# Nanobody design against an Rha family transcriptional regulator

The target is an Rha family transcriptional regulator from Enterobacterales, or possibly one domain of it.

Target sequence: MTMQSNNIDLMNDKLVDMVFITEFTGLSDKWFYKLISEGKFPKPIKLGRSSRWKESELKEWLYERIEQSRL

Starting nanobody, numbered sequentially along the chain: QVQLQESGGGLVQAGGSLRLSCAASGRDVDLAFMGWFRQAPGKEREFVTAINWKTGFTNYADSVKGRFTISRDNAKNTAYLQMNSLKPEDTAVYYCAGLQRVYDESEEPDFYWGQGTQVTVSS

Modelled complex:
């Protein structure tokens, strides 16, 4: 694995916390932690005790949920 | 059960503007958010923008920041997308999406989306 792949992701992608995710979606943190435990939402990036996600991961999750709602 | 109706698409010259609307109707409409995704031919659907229904918090894809503005009218359960400075790469079918609010973590929120409205930006 090269630093270039990680650099591109970090330079072009924001890290967000659960407060951002709940504000963005209007859904509670408990719902997202349930999804994480079920493998239905990405696991966080751990920065010490802090949890972060890529903003793009949140948006991809929304896209996938919309795709599934069509089934 | 919520129904979403998009409107406002059409053909416009590059540099022009369009305004999309998305009206939510149905029994017990209680949205967590509303927003838009778009899909160009042969491409996957991508996020454009969304607004938190209660707080008004907005988020935009980087490709549309500064050109597109989302707003809402809570009384009409309607979201609006003002698209300015349109570019040919904005050409796509725009799909309104909505997320129903849930209050119980055991419930799965319903996602709704419409049939889409075509936006075509000519050079």
């Amino acid at each position: 694995m090269t630093m270039q792949s990680n650099n591109i992701d970090l330079m072009n992608d924001k890290l967000v916390d659960m407060v951002f995710i709940t504000e963005f979606t209007g859904l509670s943190d408990k719902w997202f932690y349930k999804l994480i435990s079920e493998g239905k939402f990405p696991k966080p990036i751990k920065l010490g005790r802090s949890s972060r996600w890529k903003e793009s991961e949140l948006k991809e999750w929304l896209y996938e949920r919309i795709e599934q709602s069509r089934l | 059960q919520v129904q979403l109706q998009e409107s406002g698409g059409g053909l416009v010259q590059a540099g022009g503007s369009l305004r999309l609307s998305c009206a939510a109707s149905g029994r017990d409409v209680d949205l967590a958010f509303m927003g838009w995704f778009r899909q160009a031919p042969g491409k996957e659907r991508e996020f454009v923008t969304a607004i938190n229904w209660k707080t008004g918090f907005t988020n935009y894809a980087d490709s549309v920041k500064g050109r597109f503005t989302i707003s809402r009218d809570n009384a009409k359960n309607t979201a609006y997308l003002q698209m300015n400075s349109l570019k040919p790469e904005d050409t796509a079918v725009y799909y309104c999406a909505g997320l129903q609010r849930v209050y119980d973590e055991s419930e799965e929120p319903d996602f709704y989306w419409g049939q889409g409205t075509q936006v075509t930006v000519s050079s």

All structures and binding effects here are computed predictions, and experiments might show something different.

## The three CDR loops

Step 1 is Phe33Tyr + Glu108Tyr. The binder's Phe33, in CDR1, rests against target Thr25 and Leu62, while its Glu108, in CDR3, forms a salt bridge with target Arg65. The variant is a poorer predicted binder and is dropped. It cannot be placed reliably on the target, so its contacts are unknown. Losing the charge pair or burying a hydroxyl could each be responsible.

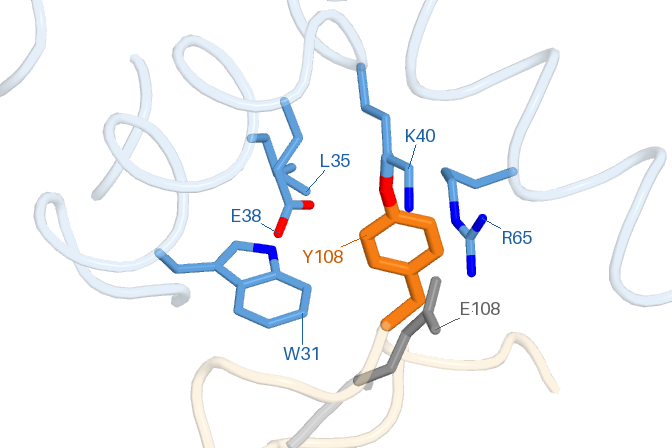
Glu108Tyr near target Trp31, Glu38 and Arg65, with the old side chain gray, the new one orange and target residues blue. The close-ups each come from a single predicted structure, whose polar contacts are dashed; the discussion ignores those that don't recur across predictions.

Step 2 makes Asn52Gln + Phe57Tyr in CDR2. Asn52 hydrogen-bonds to the backbone of target Glu23, and Phe57 lies against target Phe20, Glu23 and Phe24. Predicted affinity is lower, so the starting design remains the running best. No dependable pose emerges. The longer glutamine may overshoot the backbone bond, but this step cannot separate the two edits.

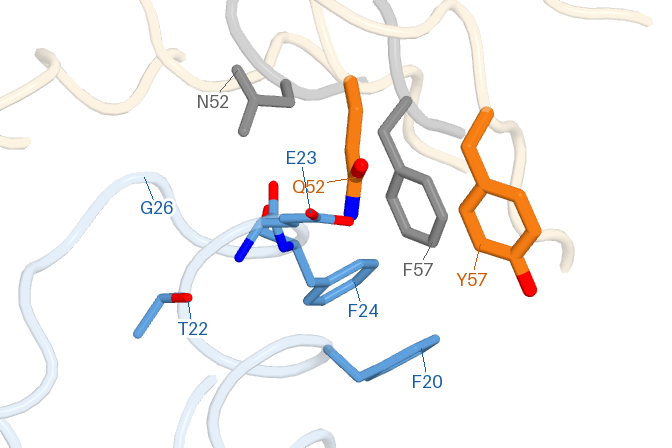
Asn52Gln + Phe57Tyr beside target Phe20, Glu23 and Phe24.

Step 3, Pro109Ala, changes a CDR3 residue that touches target Leu27 and Trp31. The edit is predicted to be tolerated, but brings no gain and is not kept. Alanine retains the Trp31 contact, loses Leu27 and makes a backbone hydrogen bond to target Arg65, plausibly an even trade.

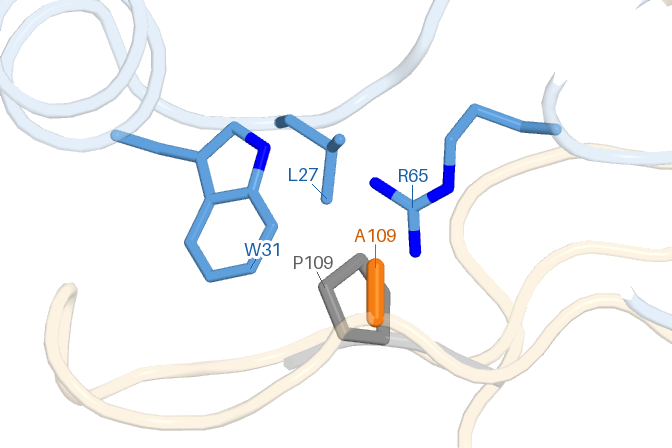
Pro109Ala with target Leu27, Trp31 and Arg65.

## Aromatic contacts around target Phe24 and Ile66

In step 4, Phe111Tyr adds a hydroxyl to a CDR3 ring that sits on target Leu62, Arg65 and Ile66. The variant ranks better and becomes the running best. Tyr111 hydrogen-bonds to Arg65 and contacts target Arg65, Ile66 and Ser69. In the binder's framework, Trp113 gains contact with target Tyr63, while Phe37 loses Ile66. The benefit may come from giving this design a ring that can also engage a polar neighbor.

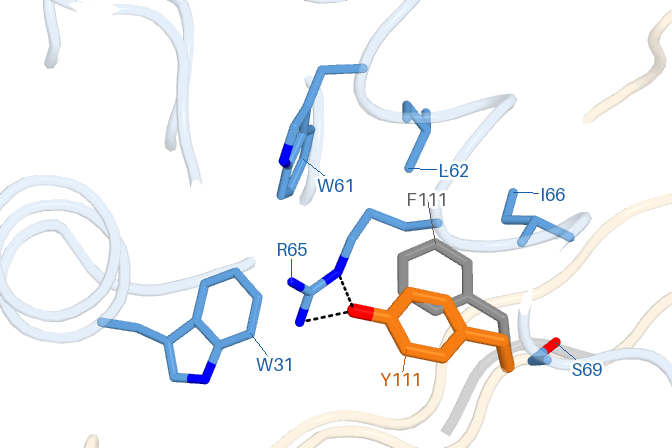
Phe111Tyr among target Leu62, Arg65, Ile66 and Ser69.

Step 5 is Phe33Trp + Leu99Ile. Phe33 meets target Thr25 and Leu62, and Leu99, in CDR3, meets target Leu27. Predicted affinity is higher, and both edits are carried forward. Trp33 keeps the old contacts, reaches target Phe24 and Ile66, and hydrogen-bonds to the Phe24 backbone. Ile99 only grazes the target. Meanwhile, binder Glu105 and Glu107 lose their contacts with target Trp31, and Tyr111 loses its hydrogen bond. The indole's larger surface and NH donor offer a likely explanation for the gain, although neither edit is tested alone.

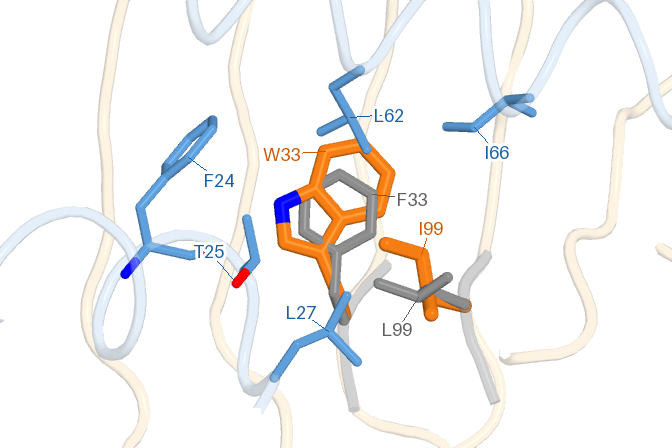
Phe33Trp + Leu99Ile with target Phe24, Thr25, Leu27, Leu62 and Ile66.

Step 6, Phe57Leu, puts a branched side chain in place of the CDR2 ring that touches target Phe20, Glu23 and Phe24. The edit is predicted to be damaging and is discarded. Leucine reaches only Glu23, and nearby binder Thr55 loses both its packing and its hydrogen bond with that residue. Although Tyr111 regains its bond to target Arg65, leucine seems too small to cover this patch.

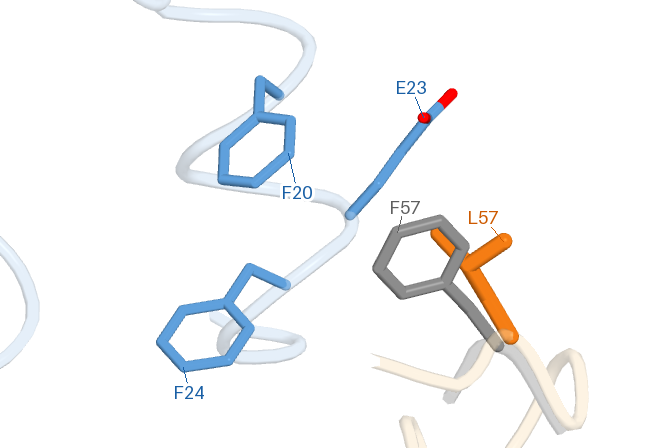
Phe57Leu beside target Phe20, Glu23 and Phe24.

Step 7, Tyr111Phe, reverses step 4 at a ring that now contacts target Arg65, Ile66 and Ser69. The result is a better predicted binder and the new running best. Phe111 lies against target Trp31, Arg65 and Ile66, and binder Glu105 picks up target Ser28. The hydroxyl's hydrogen bond is already absent after step 5, so it may no longer repay the cost of shedding water. The preferred residue at one position can thus depend on edits elsewhere.

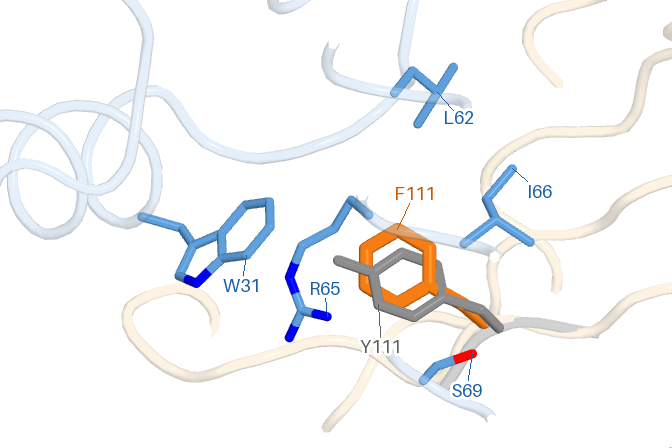
Tyr111Phe among target Trp31, Arg65, Ile66 and Ser69.

## The middle of CDR3

Step 8 is Glu105Asn + Ser106Thr. Glu105 touches target Ser28, while Ser106 just brushes target Lys30, Trp31 and Lys34. Predicted affinity is essentially unchanged, and neither edit is kept. Asn105 still meets Ser28, and Thr106 makes a backbone hydrogen bond to Lys34. An added hydrogen bond need not help, perhaps because it only replaces one to water.

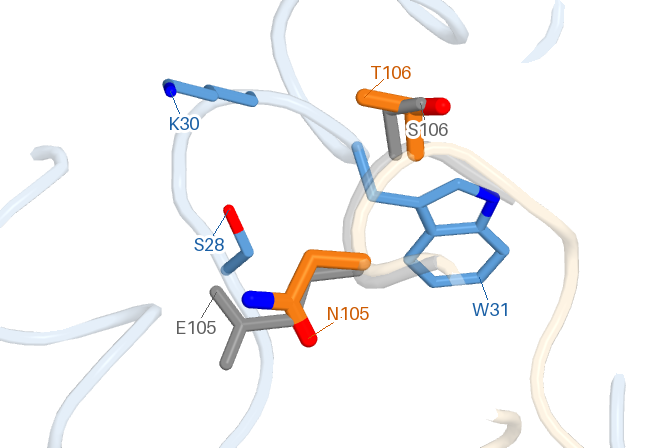
Glu105Asn + Ser106Thr near target Ser28, Lys30 and Trp31.

## CDR2 opposite target Glu23 and Phe24

Step 9, Ala50Glu, alters a CDR2 residue in only faint contact with target Phe24. The variant ranks far worse and is set aside. Glutamate does pack against Phe24, but this probably buries a negative charge beside a nonpolar ring with no partner to offset it.

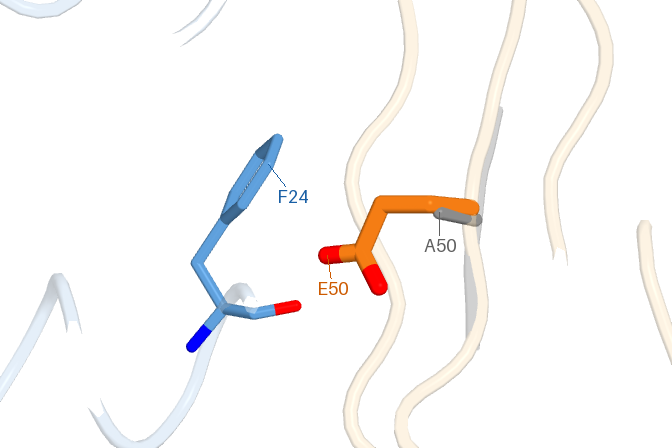
Ala50Glu next to target Phe24.

Step 10 makes Asn52Glu + Ile99Val. Asn52 bonds to the backbone of target Glu23, and Ile99 now rests on target Leu27. Predicted affinity is far lower, so the running best stands. With no trustworthy pose, contacts cannot explain the loss. Glutamate lacks asparagine's side-chain donor and would bring a like charge near Glu23, but the smaller valine may also contribute.

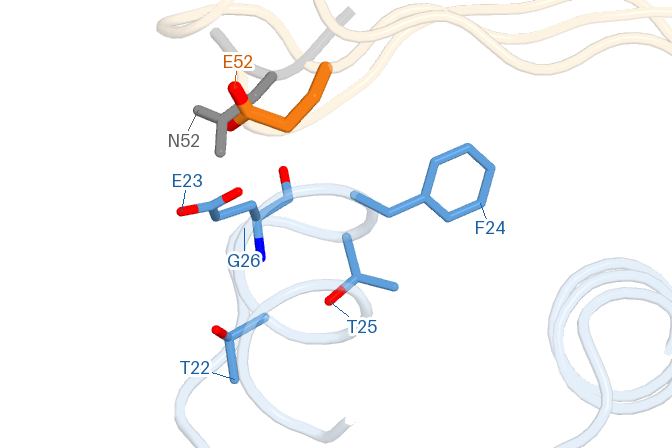
Asn52Glu with target Thr22 through Gly26.

Step 11, Asn52Ile, changes that same partner of the target's Glu23 backbone on its own. This variant is a far poorer predicted binder and is not kept. Its placement is uncertain, but here the loss belongs to position 52. All three variants that replace Asn52 rank worse, which suggests that the site needs both the amide group and its short reach.

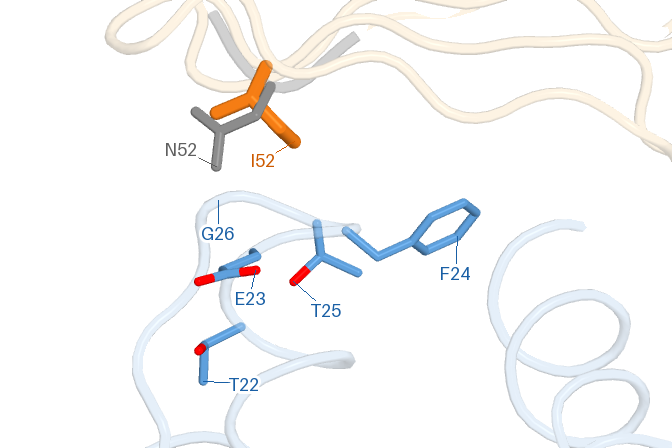
Asn52Ile with target Thr22 through Gly26.

In step 12, Asn59Asp puts a charge on a CDR2 residue that touches target Phe24 and hydrogen-bonds to target Glu55 and Lys59. The variant ranks about the same, and Asn59 stays. Aspartate keeps the Phe24 contact and forms a salt bridge with Lys59, but it also sits near the negative Glu55. Attraction and repulsion probably cancel.

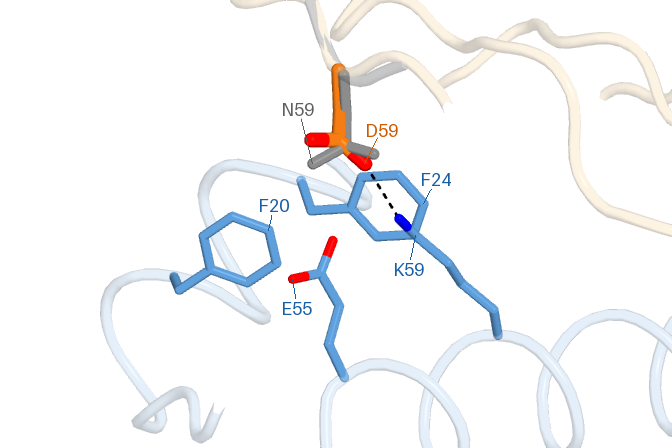
Asn59Asp among target Phe24, Glu55 and Lys59.

## CDR3 across the target's loop and helices

Step 13 is Glu105Trp + Phe111Arg. Glu105 contacts target Ser28, and Phe111 contacts target Trp31, Arg65 and Ile66. The pair is predicted to be severely damaging and is dropped. No reliable complex is available to inspect. Arginine would put a positive charge in a largely nonpolar site beside Arg65, a plausible cause, though the bulky tryptophan cannot be excluded.

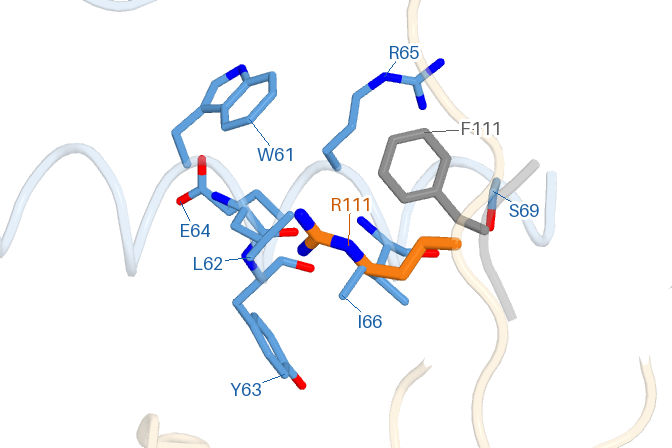
Phe111Arg, with the variant overlaid on the earlier design's pose, near target Leu62, Arg65 and Ile66.

Step 14, Arg101Tyr, replaces a CDR3 residue that now scarcely reaches target Gly26. Predicted affinity holds about level, and the edit is not adopted. Tyrosine also just skims Gly26, so neither side chain appears to contribute much.

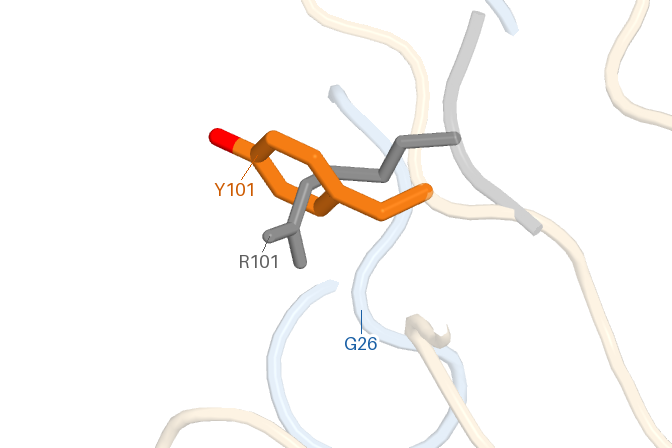
Arg101Tyr near target Gly26.

## Helix faces at target Glu23 and Ile66

Step 15 makes Phe57Tyr alone, at a ring that currently touches target Glu23 and Phe24. The edit is predicted to be tolerated, leaving the running best unchanged. Tyrosine contacts only Glu23, as leucine does in step 6, so those contacts do not explain the different outcomes. A flat ring may better support the surrounding loop. The result also points toward Asn52Gln as the liability in step 2, although the background differs.

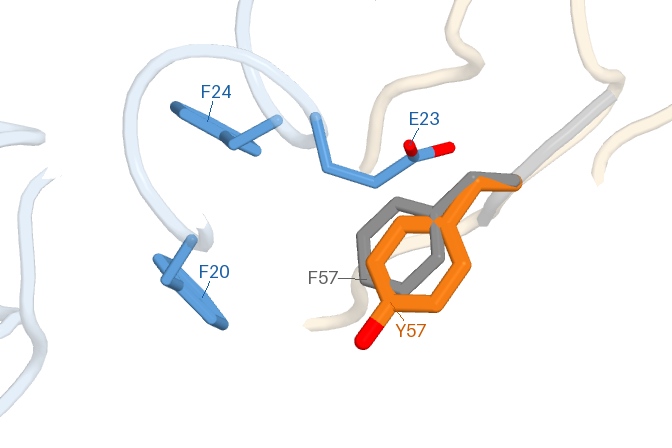
Phe57Tyr beside target Phe20, Glu23 and Phe24.

Step 16, Ala97Ser, adds a hydroxyl to a CDR3 residue lying against target Ile66. The variant ranks about equally and is not carried forward. Serine keeps the contact, probably because it is nearly as small as alanine.

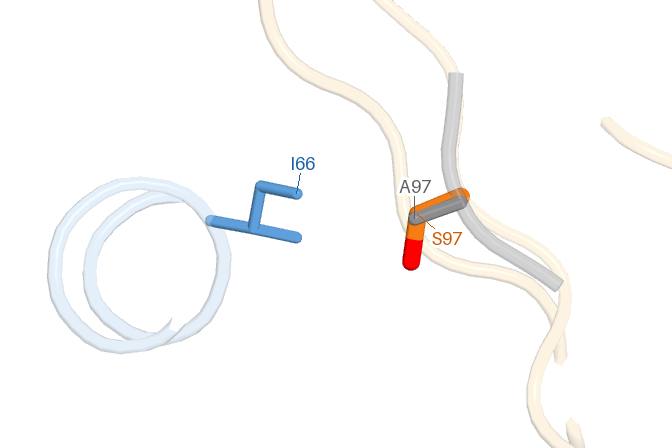
Ala97Ser next to target Ile66.

## The whole interface

The overall best design comes from step 7 and differs from the start only by Phe33Trp + Leu99Ile. It is a far better predicted binder than the starting nanobody, and its interface is modelled with moderate confidence.

Final sequence: QVQLQESGGGLVQAGGSLRLSCAASGRDVDLAWMGWFRQAPGKEREFVTAINWKTGFTNYADSVKGRFTISRDNAKNTAYLQMNSLKPEDTAVYYCAGIQRVYDESEEPDFYWGQGTQVTVSS

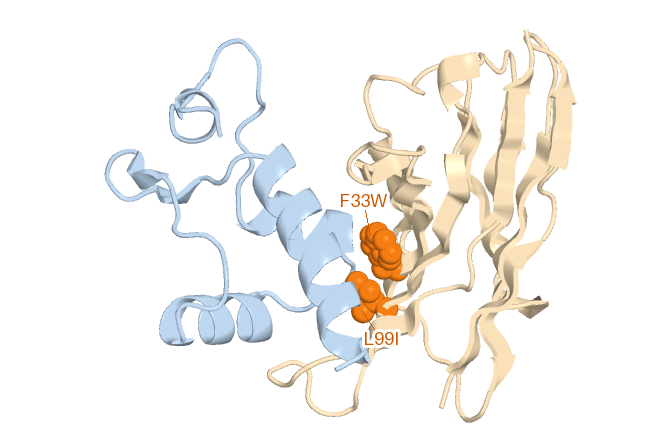
The final complex, with the target pale blue, the binder pale orange and side chains that differ from the start as orange spheres.

The predictions favor broad nonpolar coverage of target Phe24, Leu27, Trp31, Leu62, Tyr63 and Ile66. The binder supplies it through Trp33 paired with Ile99, the framework rings Phe37, Phe47 and Trp113, and an aromatic residue at 111, preferably phenylalanine once that pair is present. Around this core, they favor Asn52 bonded to the target backbone, an aromatic ring at 57 and a small, uncharged residue at 50. The salt bridge from binder Glu108 to target Arg65 may be worth keeping, though it is never tested alone.

Binder positions 59, 97, 101, 105, 106 and 109 each accept a substitution without predicted gain. The predictions argue against glutamate at 50, leucine at 57 and replacing Asn52, and less certainly against a positive charge at 111.